# Tuning a nanobody against a sigma 54-interacting regulator

The surface this nanobody covers is mostly loop, with a short stretch of helix. It is polar and rich in arginine, with a few acidic side chains and a methionine. It belongs to a sigma 54-interacting transcriptional regulator from Enterobacteriaceae, and the sequence here may be a single domain of that protein.

Target: LNVLISGETGTGKELVAKAIHEASPRAVNPLVYLNCAALPESVAESELFGHVKGAVTGAISNRSGKFEMADNGTLFLDEIGELSLALQAKLLRVLQYGDIQRVGDDRSLRVDVRVLAAT

Starting nanobody: QVQLVESGGGLVQAGGSLRLSCAASESIDDLFAMGWFRQAPGPEREFVATIALDRGRTYYRNSVKGRFTISRDNAKNTVYLQMNNMKPEDTAVYYCAAGERYVFRNSSDVRYWGQGTQVTVSS

Backbone model:
Amino acid sequence: LNVLISGETGTGKELVAKAIHEASPRAVNPLVYLNCAALPESVAESELFGHVKGAVTGAISNRSGKFEMADNGTLFLDEIGELSLALQAKLLRVLQYGDIQRVGDDRSLRVDVRVLAAT
Amino acid sequence: QVQLVESGGGLVQAGGSLRLSCAASESIDDLFAMGWFRQAPGPEREFVATIALDRGRTYYRNSVKGRFTISRDNAKNTVYLQMNNMKPEDTAVYYCAAGERYVFRNSSDVRYWGQGTQVTVSS
């Protein structure tokens, strides 16, 4: 069950996200944080979904994304509106279907991630 | 085709220590984690520990946390399981595992298995 947290900037949204996670059945599993405003667009897709070796310039090794790190747990996406429209559309499909693809890889992976988003 | 070769199993007294090794036969570029499962008499292999091959994040079964440590040697494509303060219930065949997920807890997520190495903890 995914949740949107809205409110003024400050410390309250992260604390609310932590409280939601700790009160949930997923409390023993990871709570993974990502501030979308801190992402250059050139790396944002790889940060969210990971990449395989050779997928982009500078990809000398495989790298996990935030969705995989949060599998069976919770992913908190702060400032979600800062993602490009293309990434927002991809994110919506992930929320709807529960599958991700690593950048540069044709294979889909099923993930079980509760998403908490904040604006 | 990746082959995983375990070593280091054997007999140990309760409270003792044992170190398992698992070497991959060739490049593991298309693999994302390595780890260990174990099988006592019974139908299922149970998760013990994994290490992610990108950042080295580790994950443990609760009953071994604090006693077992998984680590890797990047230069040799080798993963180790240091098992301290061993108990009779740790007696099992230990299998090295590798897969395409960065964390796997279920045997269904494993793509490659080793042959297994017997670990026996005596009272």
């Amino acid at each position: 069950l995914n949740v949107l947290i809205s409110g003024e900037t400050g410390t309250g949204k992260e604390l609310v996200a932590k409280a939601i996670h700790e009160a949930s059945p997923r409390a023993v599993n990871p709570l993974v944080y990502l501030n979308c405003a801190a992402l250059p667009e050139s790396v944002a897709e790889s940060e969210l979904f990971g990449h395989v070796k050779g997928a982009v310039t500078g990809a000398i090794s495989n790298r996990s994304g935030k969705f995989e790190m949060a599998d069976n747990g919770t992913l908190f996406l702060d400032e979600i509106g800062e993602l490009s429209l293309a990434l927002q559309a991809k994110l919506l499909r992930v929320l709807q279907y529960g599958d991700i693809q690593r950048v540069g890889d044709d294979r889909s992976l099923r993930v079980d991630v509760r998403v908490l988003a904040a604006t | 085709q990746v082959q995983l070769v375990e070593s280091g199993g054997g007999l140990v007294q309760a409270g003792g220590s044992l170190r398992l090794s698992c070497a991959a036969s060739e490049s593991i570029d298309d693999l994302f984690a390595m780890g260990w499962f174990r099988q006592a008499p019974g139908p299922e292999r149970e998760f013990v520990a994994t290490i992610a091959l990108d950042r080295g994040r580790t994950y443990y079964r609760n009953s071994v946390k604090g006693r077992f440590t998984i680590s890797r040697d990047n230069a040799k494509n080798t993963v180790y399981l240091q098992m301290n303060n061993m108990k009779p219930e740790d007696t099992a065949v230990y299998y090295c595992a590798a897969g395409e997920r960065y964390v796997f807890r279920n045997s269904s997520d494993v793509r490659y298995w080793g042959q297994g190495t017997q670990v026996t903890v005596s009272s």

Residues are numbered sequentially along each chain, without antibody numbering conventions. Every structure and every change in binding described here comes from computation, not experiment. Each round mutates the parent sequence, meaning the best design so far, and is compared with it.

The binder starts with all three binding loops in contact. In CDR1, D29 reaches target K53 and N62, and F32 rests on target N62 and R102. In CDR2, D54 and R55 hydrogen-bond to target S64. In CDR3, E100 pairs with target R107, R101 pairs with target D71, and Y102 lies against target S64 and E68.

## Round 1: D30S/V103R

Q: What happens when CDR1 loses an acid and CDR3 gains an arginine?

A: Predicted affinity increases, and this becomes the parent sequence. Neither original residue has a steady contact. S30 only grazes target N62, but the long R103 hydrogen-bonds to the backbone of target D71, and binder R105 settles against target N72. Extra polar contact along this edge may help, though the two mutations are not tested separately.

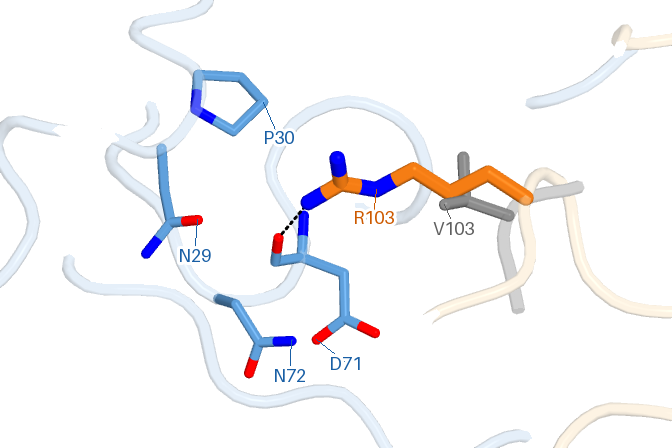
V103R near target N29, P30, D71 and N72, with the old side chain in gray, the new one in orange and target residues in blue. In every panel, a dashed line is a polar contact in that particular model; the description keeps to bonds found in a majority of the models.

## Round 2: D29N/F32Y

Q: How do two conservative changes in CDR1 fare?

A: The variant scores below the parent sequence and is dropped. Binder N29 keeps the backbone hydrogen bond to target N62 but, being neutral, loses the salt bridge to target K53. Y32 packs on target N62 and R102 as phenylalanine does. The lost charge pair or the added hydroxyl could be responsible.

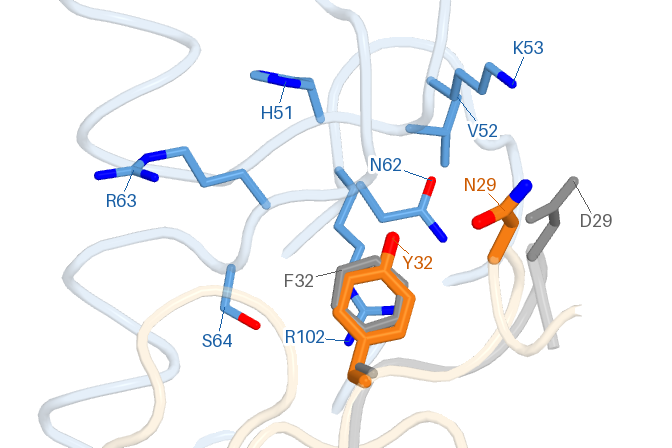
F32Y and D29N with target H51, V52, K53, N62, R63, S64 and R102.

## Round 3: R55D/R105K

Q: What follows from reversing a CDR2 charge and swapping one base for another in CDR3?

A: The ranking is about the same, so the parent sequence stays. D55 removes a positive charge from beside target R63, but also gives up packing on it and merely brushes target M69. These effects may cancel. K105 reproduces the arginine's contacts in this comparison, a salt bridge to target D71 plus packing and hydrogen bonding with target N72.

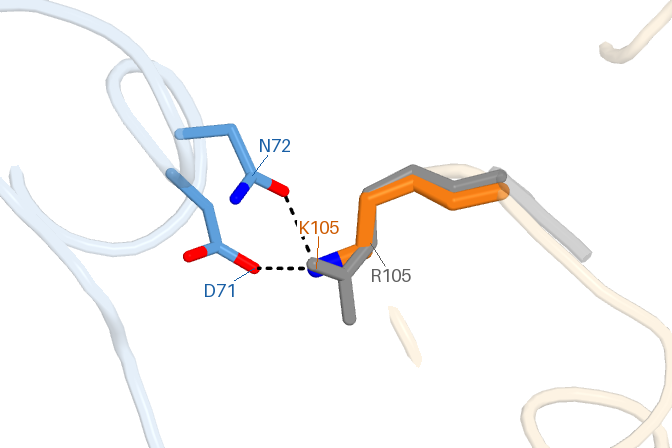
R105K beside target D71 and N72.

## Round 4: L31F/R57I

Q: What do a phenylalanine in CDR1 and an isoleucine in CDR2 bring?

A: This design ranks higher, and both mutations carry forward. Their own contacts explain little. F31 only skims target N62, losing the backbone hydrogen bond made by L31, and I57 goes from arginine's lack of steady contact to a faint touch on target M69.

Their neighbors change more. Binder F32 now packs on target S64, and R55 on target M69, while also nearing the like charge of target K66. The D29 salt bridge to target K53 and the R103 bond to target D71 disappear. The loops may be settling into a better fit.

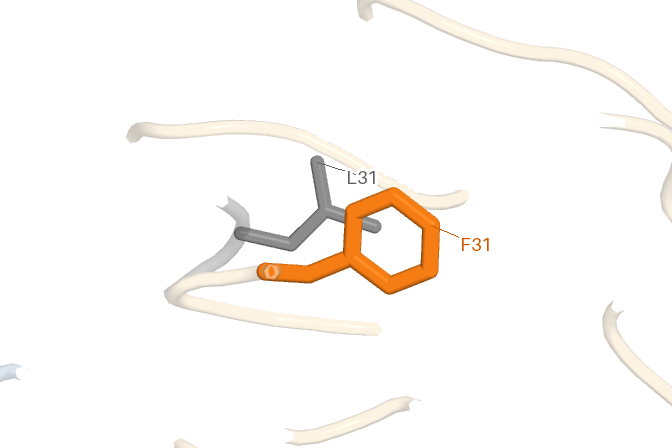
L31F, with no target residue close enough to be drawn.

## Round 5: D54E/E100N

Q: What if a CDR2 acid grows longer and a CDR3 acid becomes an amide?

A: Predicted affinity decreases sharply, and the variant is discarded. E54 gains a salt bridge to target R63 and keeps the bond to the backbone of target S64, but loses the one to its side chain. Binder R55 stops packing on target R63. N100 keeps a backbone hydrogen bond to target R102 while giving up the salt bridge to target R107.

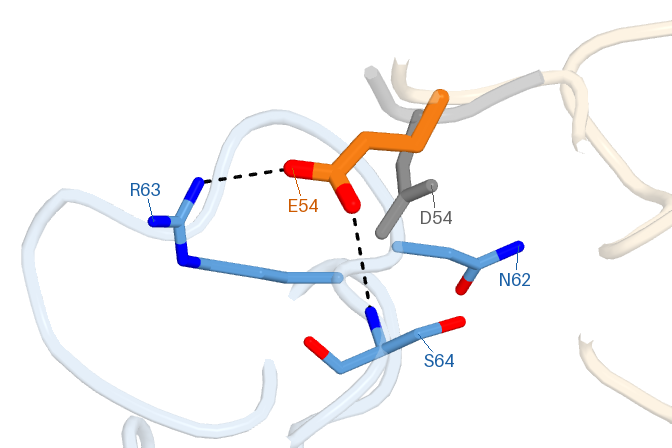
D54E with target N62, R63 and S64.

## Round 6: E100N/S108D

Q: How does E100N fare alongside a new aspartate in CDR3?

A: It scores level with the parent sequence, which is retained. The salt bridge to target R107 goes again, as does the bond from binder R105 to the backbone of target D71. Position 108 has no steady contact as serine or aspartate. Since E100N is tolerated here, D54E is the likelier cause of the drop in round 5.

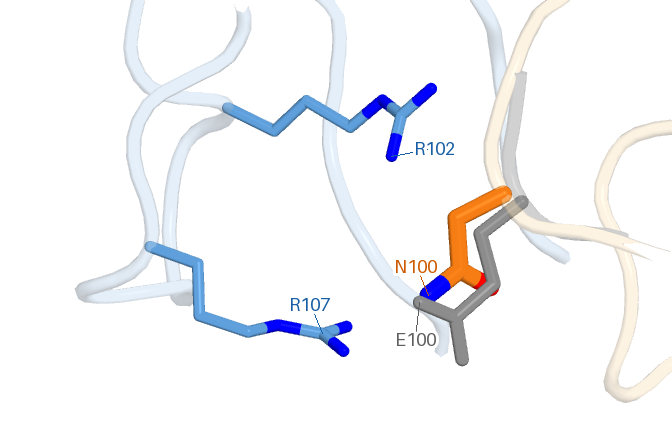
E100N beside target R102 and R107.

## Round 7: A33S/R111D

Q: What comes of a serine in CDR1 and a charge reversal late in CDR3?

A: Predicted affinity is essentially unchanged, and neither mutation is kept. Binder R111 sits near the like charge of target R107. D111 removes that pairing but makes no steady contact, and position 33 makes none before or after. Binder R103 gains contacts with target P30 and D71, while D29 and R105 lose bonds to target N62 and D71, respectively.

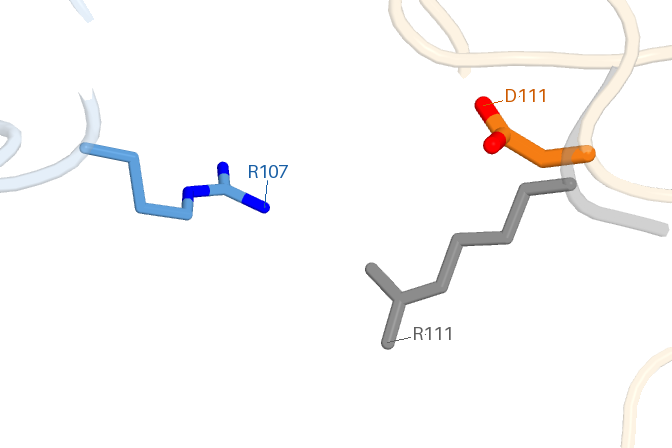
R111D near target R107.

## Round 8: D29E/R111F

Q: And if position 111 turns aromatic while the acid at 29 lengthens?

A: The result ranks lower and is set aside. F111 also removes the like charge near target R107, but hardly reaches that residue. E29 loses the backbone hydrogen bond to target N62. Removing the binder's arginine is evidently not enough to lift this pair.

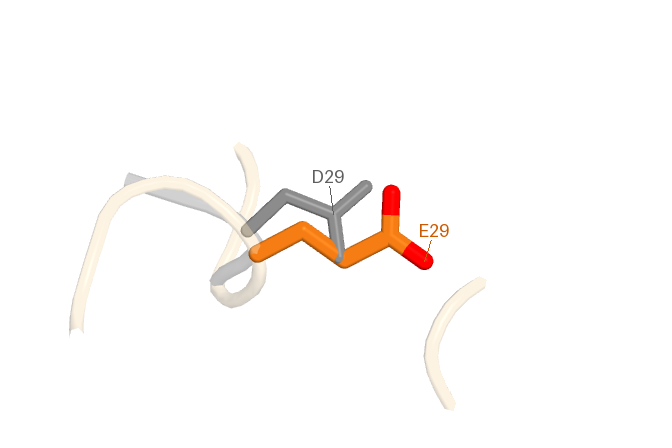
D29E, with no target residue near enough to appear.

## Round 9: E100N/R111D

Q: What happens when these two CDR3 mutations are combined?

A: The combination scores above the parent sequence and replaces it. N100 keeps its backbone bond to target R102 and trades the salt bridge for hydrogen bonds to target R102 and R107. D111 again has no steady contact, and binder D54 gains packing on target S64.

Each mutation makes little difference with its earlier partner in rounds 6 and 7, so they may cooperate. One reading is that a neutral amide serves the target's arginines well once the competing positive charge at binder position 111 is gone.

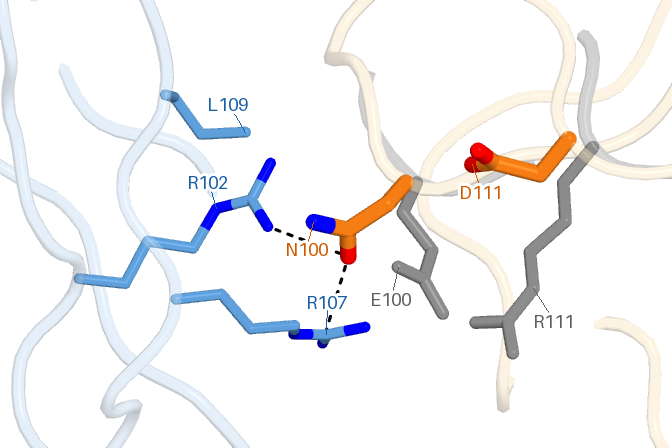
E100N and R111D with target R102, R107 and L109.

## Round 10: D54E/R55N

Q: How does the design respond to changing two adjacent CDR2 residues?

A: It falls far below the parent sequence and is rejected. E54 keeps the aspartate's contacts with target R63 and S64. N55, however, loses the arginine's packing on target R63 and M69 and its bonds to target S64, leaving only a slight touch on M69. The shorter side chain probably cannot span this patch. D54E also appears in the large drop of round 5, so it may contribute in a way these contacts do not show.

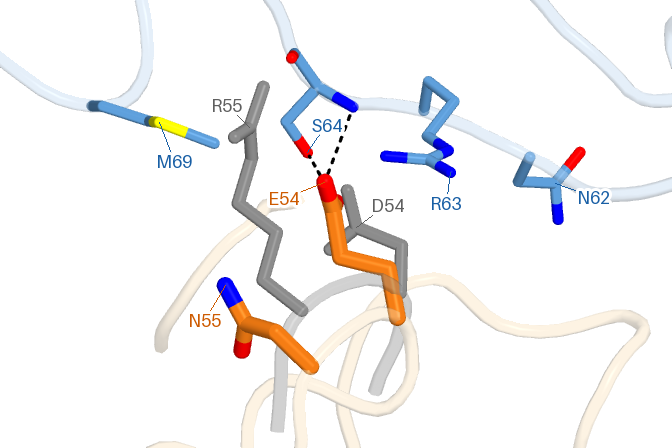
D54E and R55N with target N62, R63, S64 and M69.

## Round 11: D29E/R105F

Q: What does an aromatic ring at 105 do, together with glutamate at 29?

A: Predicted affinity decreases, leaving the parent sequence in place. This time E29 keeps the backbone bond to target N62. Binder R105 hydrogen-bonds to target N72 and the D71 backbone and packs on N72, whereas F105 has no steady contact. A ring without hydrogen-bond donors seems ill suited to this polar edge.

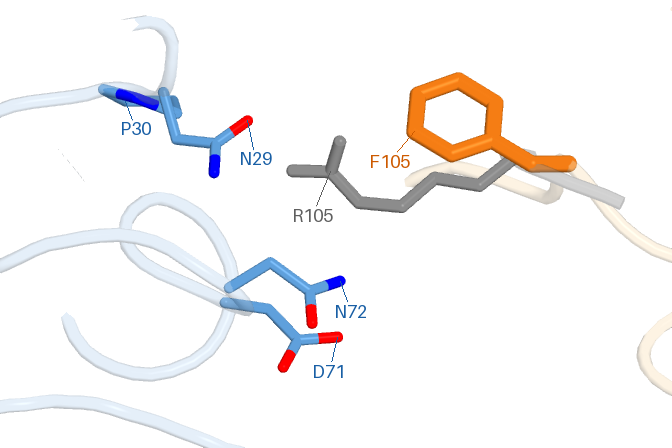
R105F near target N29, P30, D71 and N72.

## Round 12: S30A/F32Y

Q: What if CDR1 loses a hydroxyl at 30 and gains one at 32?

A: The variant ranks lower and is not kept. A30 grazes target N62 just as serine does. Y32 still packs on target N62 and R102 but no longer on S64, and binder D54 and R55 each lose a hydrogen bond to that serine. Both F32Y variants rank lower, suggesting that the hydroxyl fits poorly here.

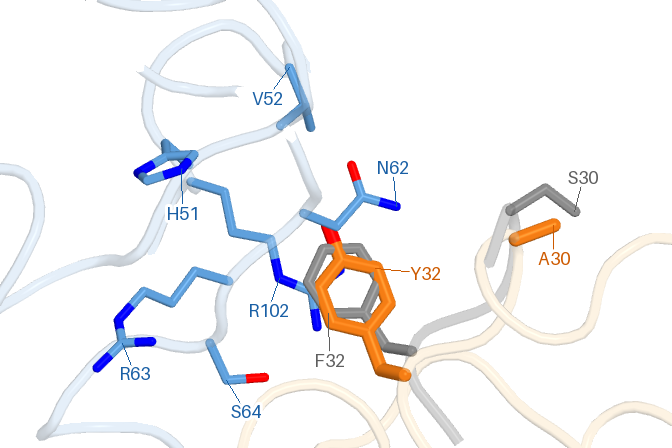
F32Y and S30A with target H51, V52, N62, R63, S64 and R102.

## Round 13: D29S/N100F

Q: How do a small polar residue at 29 and a large aromatic at 100 compare with the parent sequence?

A: They rank about equally, so nothing carries forward. S29 preserves the backbone bond to target N62. F100 keeps the backbone bond to target R102 and replaces the amide's hydrogen bonds with packing on target R107. Aromatic rings often lie well against arginine, which may make this an even trade.

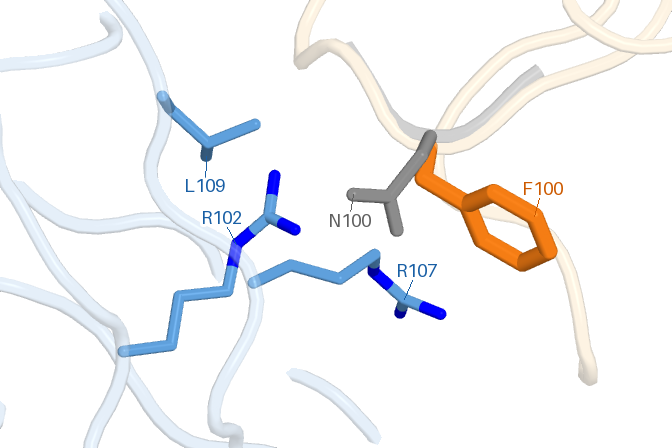
N100F with target R102, R107 and L109.

## Round 14: R55D/R105P

Q: What happens when these arginines become aspartate and proline?

A: Predicted affinity decreases steeply, and the parent sequence stands. D55 loses the packing and hydrogen bonds around target R63 and S64 and scarcely meets M69. P105, which cannot donate hydrogen bonds, only brushes target N72. New bonds from binder Y102 to target E68 and from R103 to target D71 do not compensate.

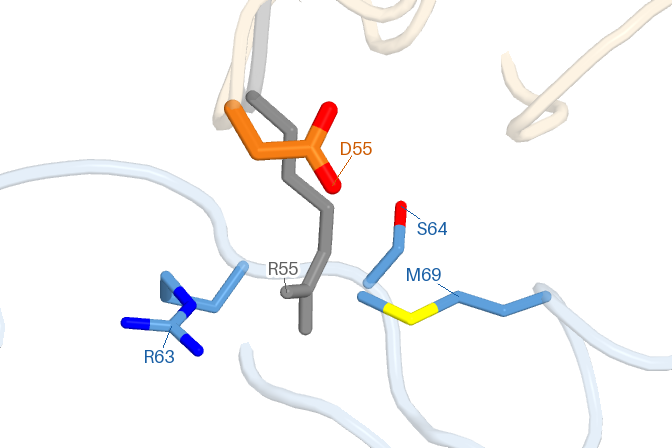
R55D with target R63, S64 and M69.

## Round 15: R55D/N100E

Q: What about placing acids at both 55 and 100?

A: This variant scores far below the parent sequence and is dropped. E100 restores the salt bridge to target R107 in place of the amide's hydrogen bonds, while D55 again retains only a faint touch on target M69. R55D is tolerated in round 3, but the arginine has since gained packing on M69 and bonds to target S64, so there may now be more to lose. Undoing E100N may add to the cost.

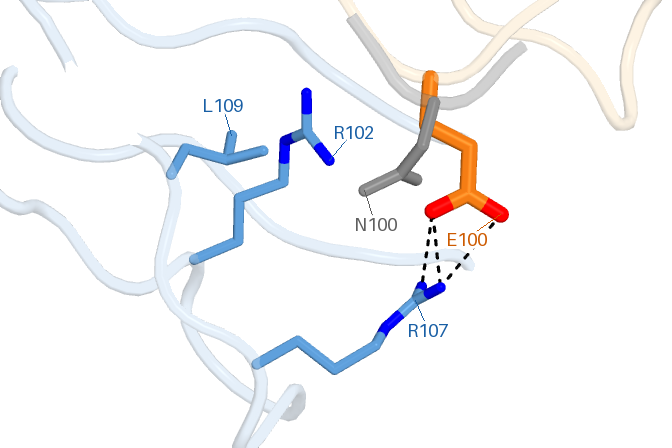
N100E with target R102, R107 and L109.

## Round 16: F32V/R55E

Q: How does a smaller hydrophobe in CDR1 fare with a glutamate in CDR2?

A: It ranks much lower and is discarded. The variant has no reliably predicted binding position, so its contacts cannot be read. In the parent sequence, F32 covers target N62, S64 and R102, and R55 covers target R63, S64 and M69. Changing both plausibly removes too much support.

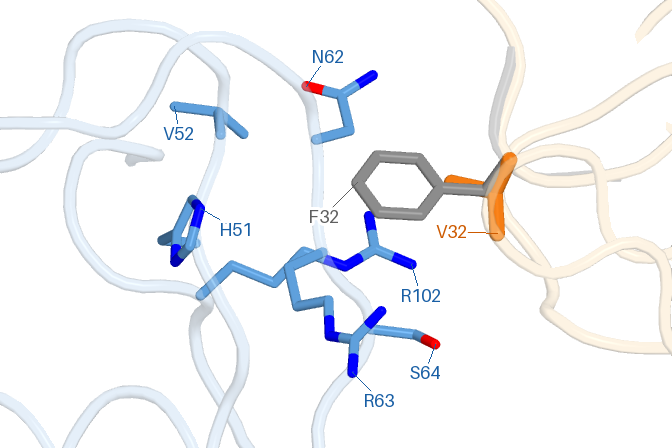
F32V, with the variant laid onto the earlier design's pose, near target H51, V52, N62, R63, S64 and R102.

## Round 17: D29E/R105D

Q: What follows when glutamate at 29 accompanies a charge reversal at 105?

A: Predicted affinity decreases, and the mutations are not kept. E29 holds the backbone bond to target N62. D105 still hydrogen-bonds to target N72, but loses the packing there and the bond to the backbone of target D71, whose carbonyl needs a donor. Binder R103 picks up bonds to the target M69 and D71 backbones. D29E appears only in lower-ranking variants, so it may share the blame.

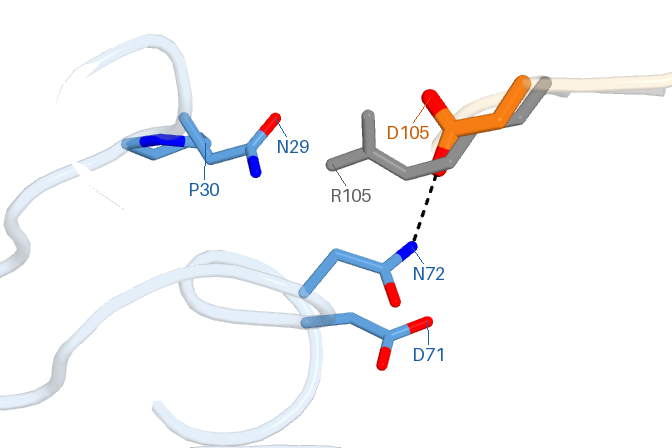
R105D near target N29, P30, D71 and N72.

## Round 18: F32D/R105W

Q: What do an aspartate at 32 and a tryptophan at 105 produce?

A: The design scores far below the parent sequence, which is retained. No trustworthy binding position emerges. Aspartate lacks the broad face that F32 lays on target N62, S64 and R102, and tryptophan may be unable to copy the arginine's bonds to target D71 and N72. Both variants without a ring at 32 lack a reliable pose, though each carries a second mutation.

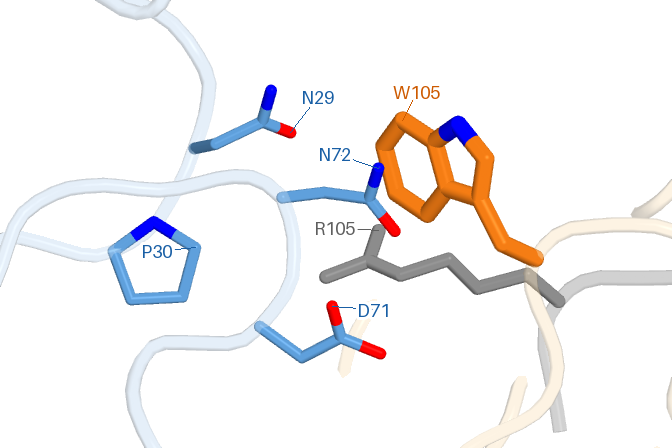
R105W near target N29, P30, D71 and N72.

## The resulting design

The best design comes from round 9 and carries D30S/L31F/R57I/E100N/V103R/R111D. It ranks far higher than the start, and its interface is predicted with confidence.

Final nanobody: QVQLVESGGGLVQAGGSLRLSCAASESIDSFFAMGWFRQAPGPEREFVATIALDRGITYYRNSVKGRFTISRDNAKNTVYLQMNNMKPEDTAVYYCAAGNRYRFRNSSDVDYWGQGTQVTVSS

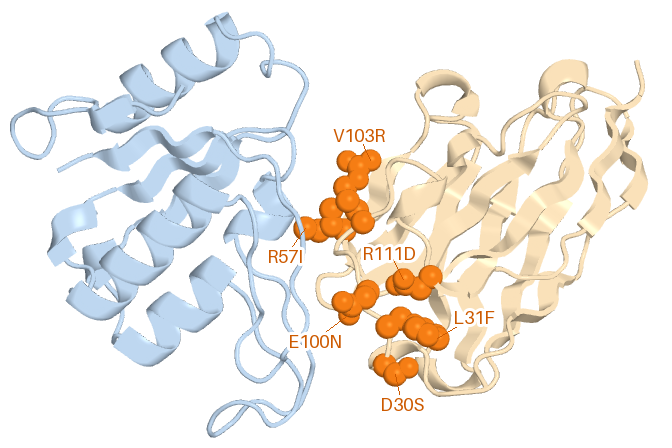
The whole final complex, with the target in pale blue, the binder in pale orange and side chains that differ from the start as orange spheres.

## What this target wants

The predictions favor a binder built around target N62, R63 and S64. That means phenylalanine at binder position 32, a short aspartate at 54, and an arginine at 55 that reaches target M69 despite the positive charges nearby. Position 29 bonds to target N62 through the backbone, and aspartate or serine appears to serve.

In CDR3, they favor asparagine at 100 together with aspartate at 111, near target R102 and R107, though phenylalanine at 100 also seems tolerated. Position 105 appears to need a long, basic hydrogen-bond donor for target D71 and N72. Binder R101, paired with target D71, and Y102, on target S64, E68 and M69, also carry the interface but are never varied. S30, F31, I57 and R103 arrive in favorable pairs, with their individual contributions unresolved.

The predictions disfavor glutamate at 29 or 54, replacing F32, shorter or acidic residues at 55 in the final interface, and aromatics, proline or aspartate at 105. Because every mutation is tested with a partner, these preferences are inferences, firmest where they recur across rounds.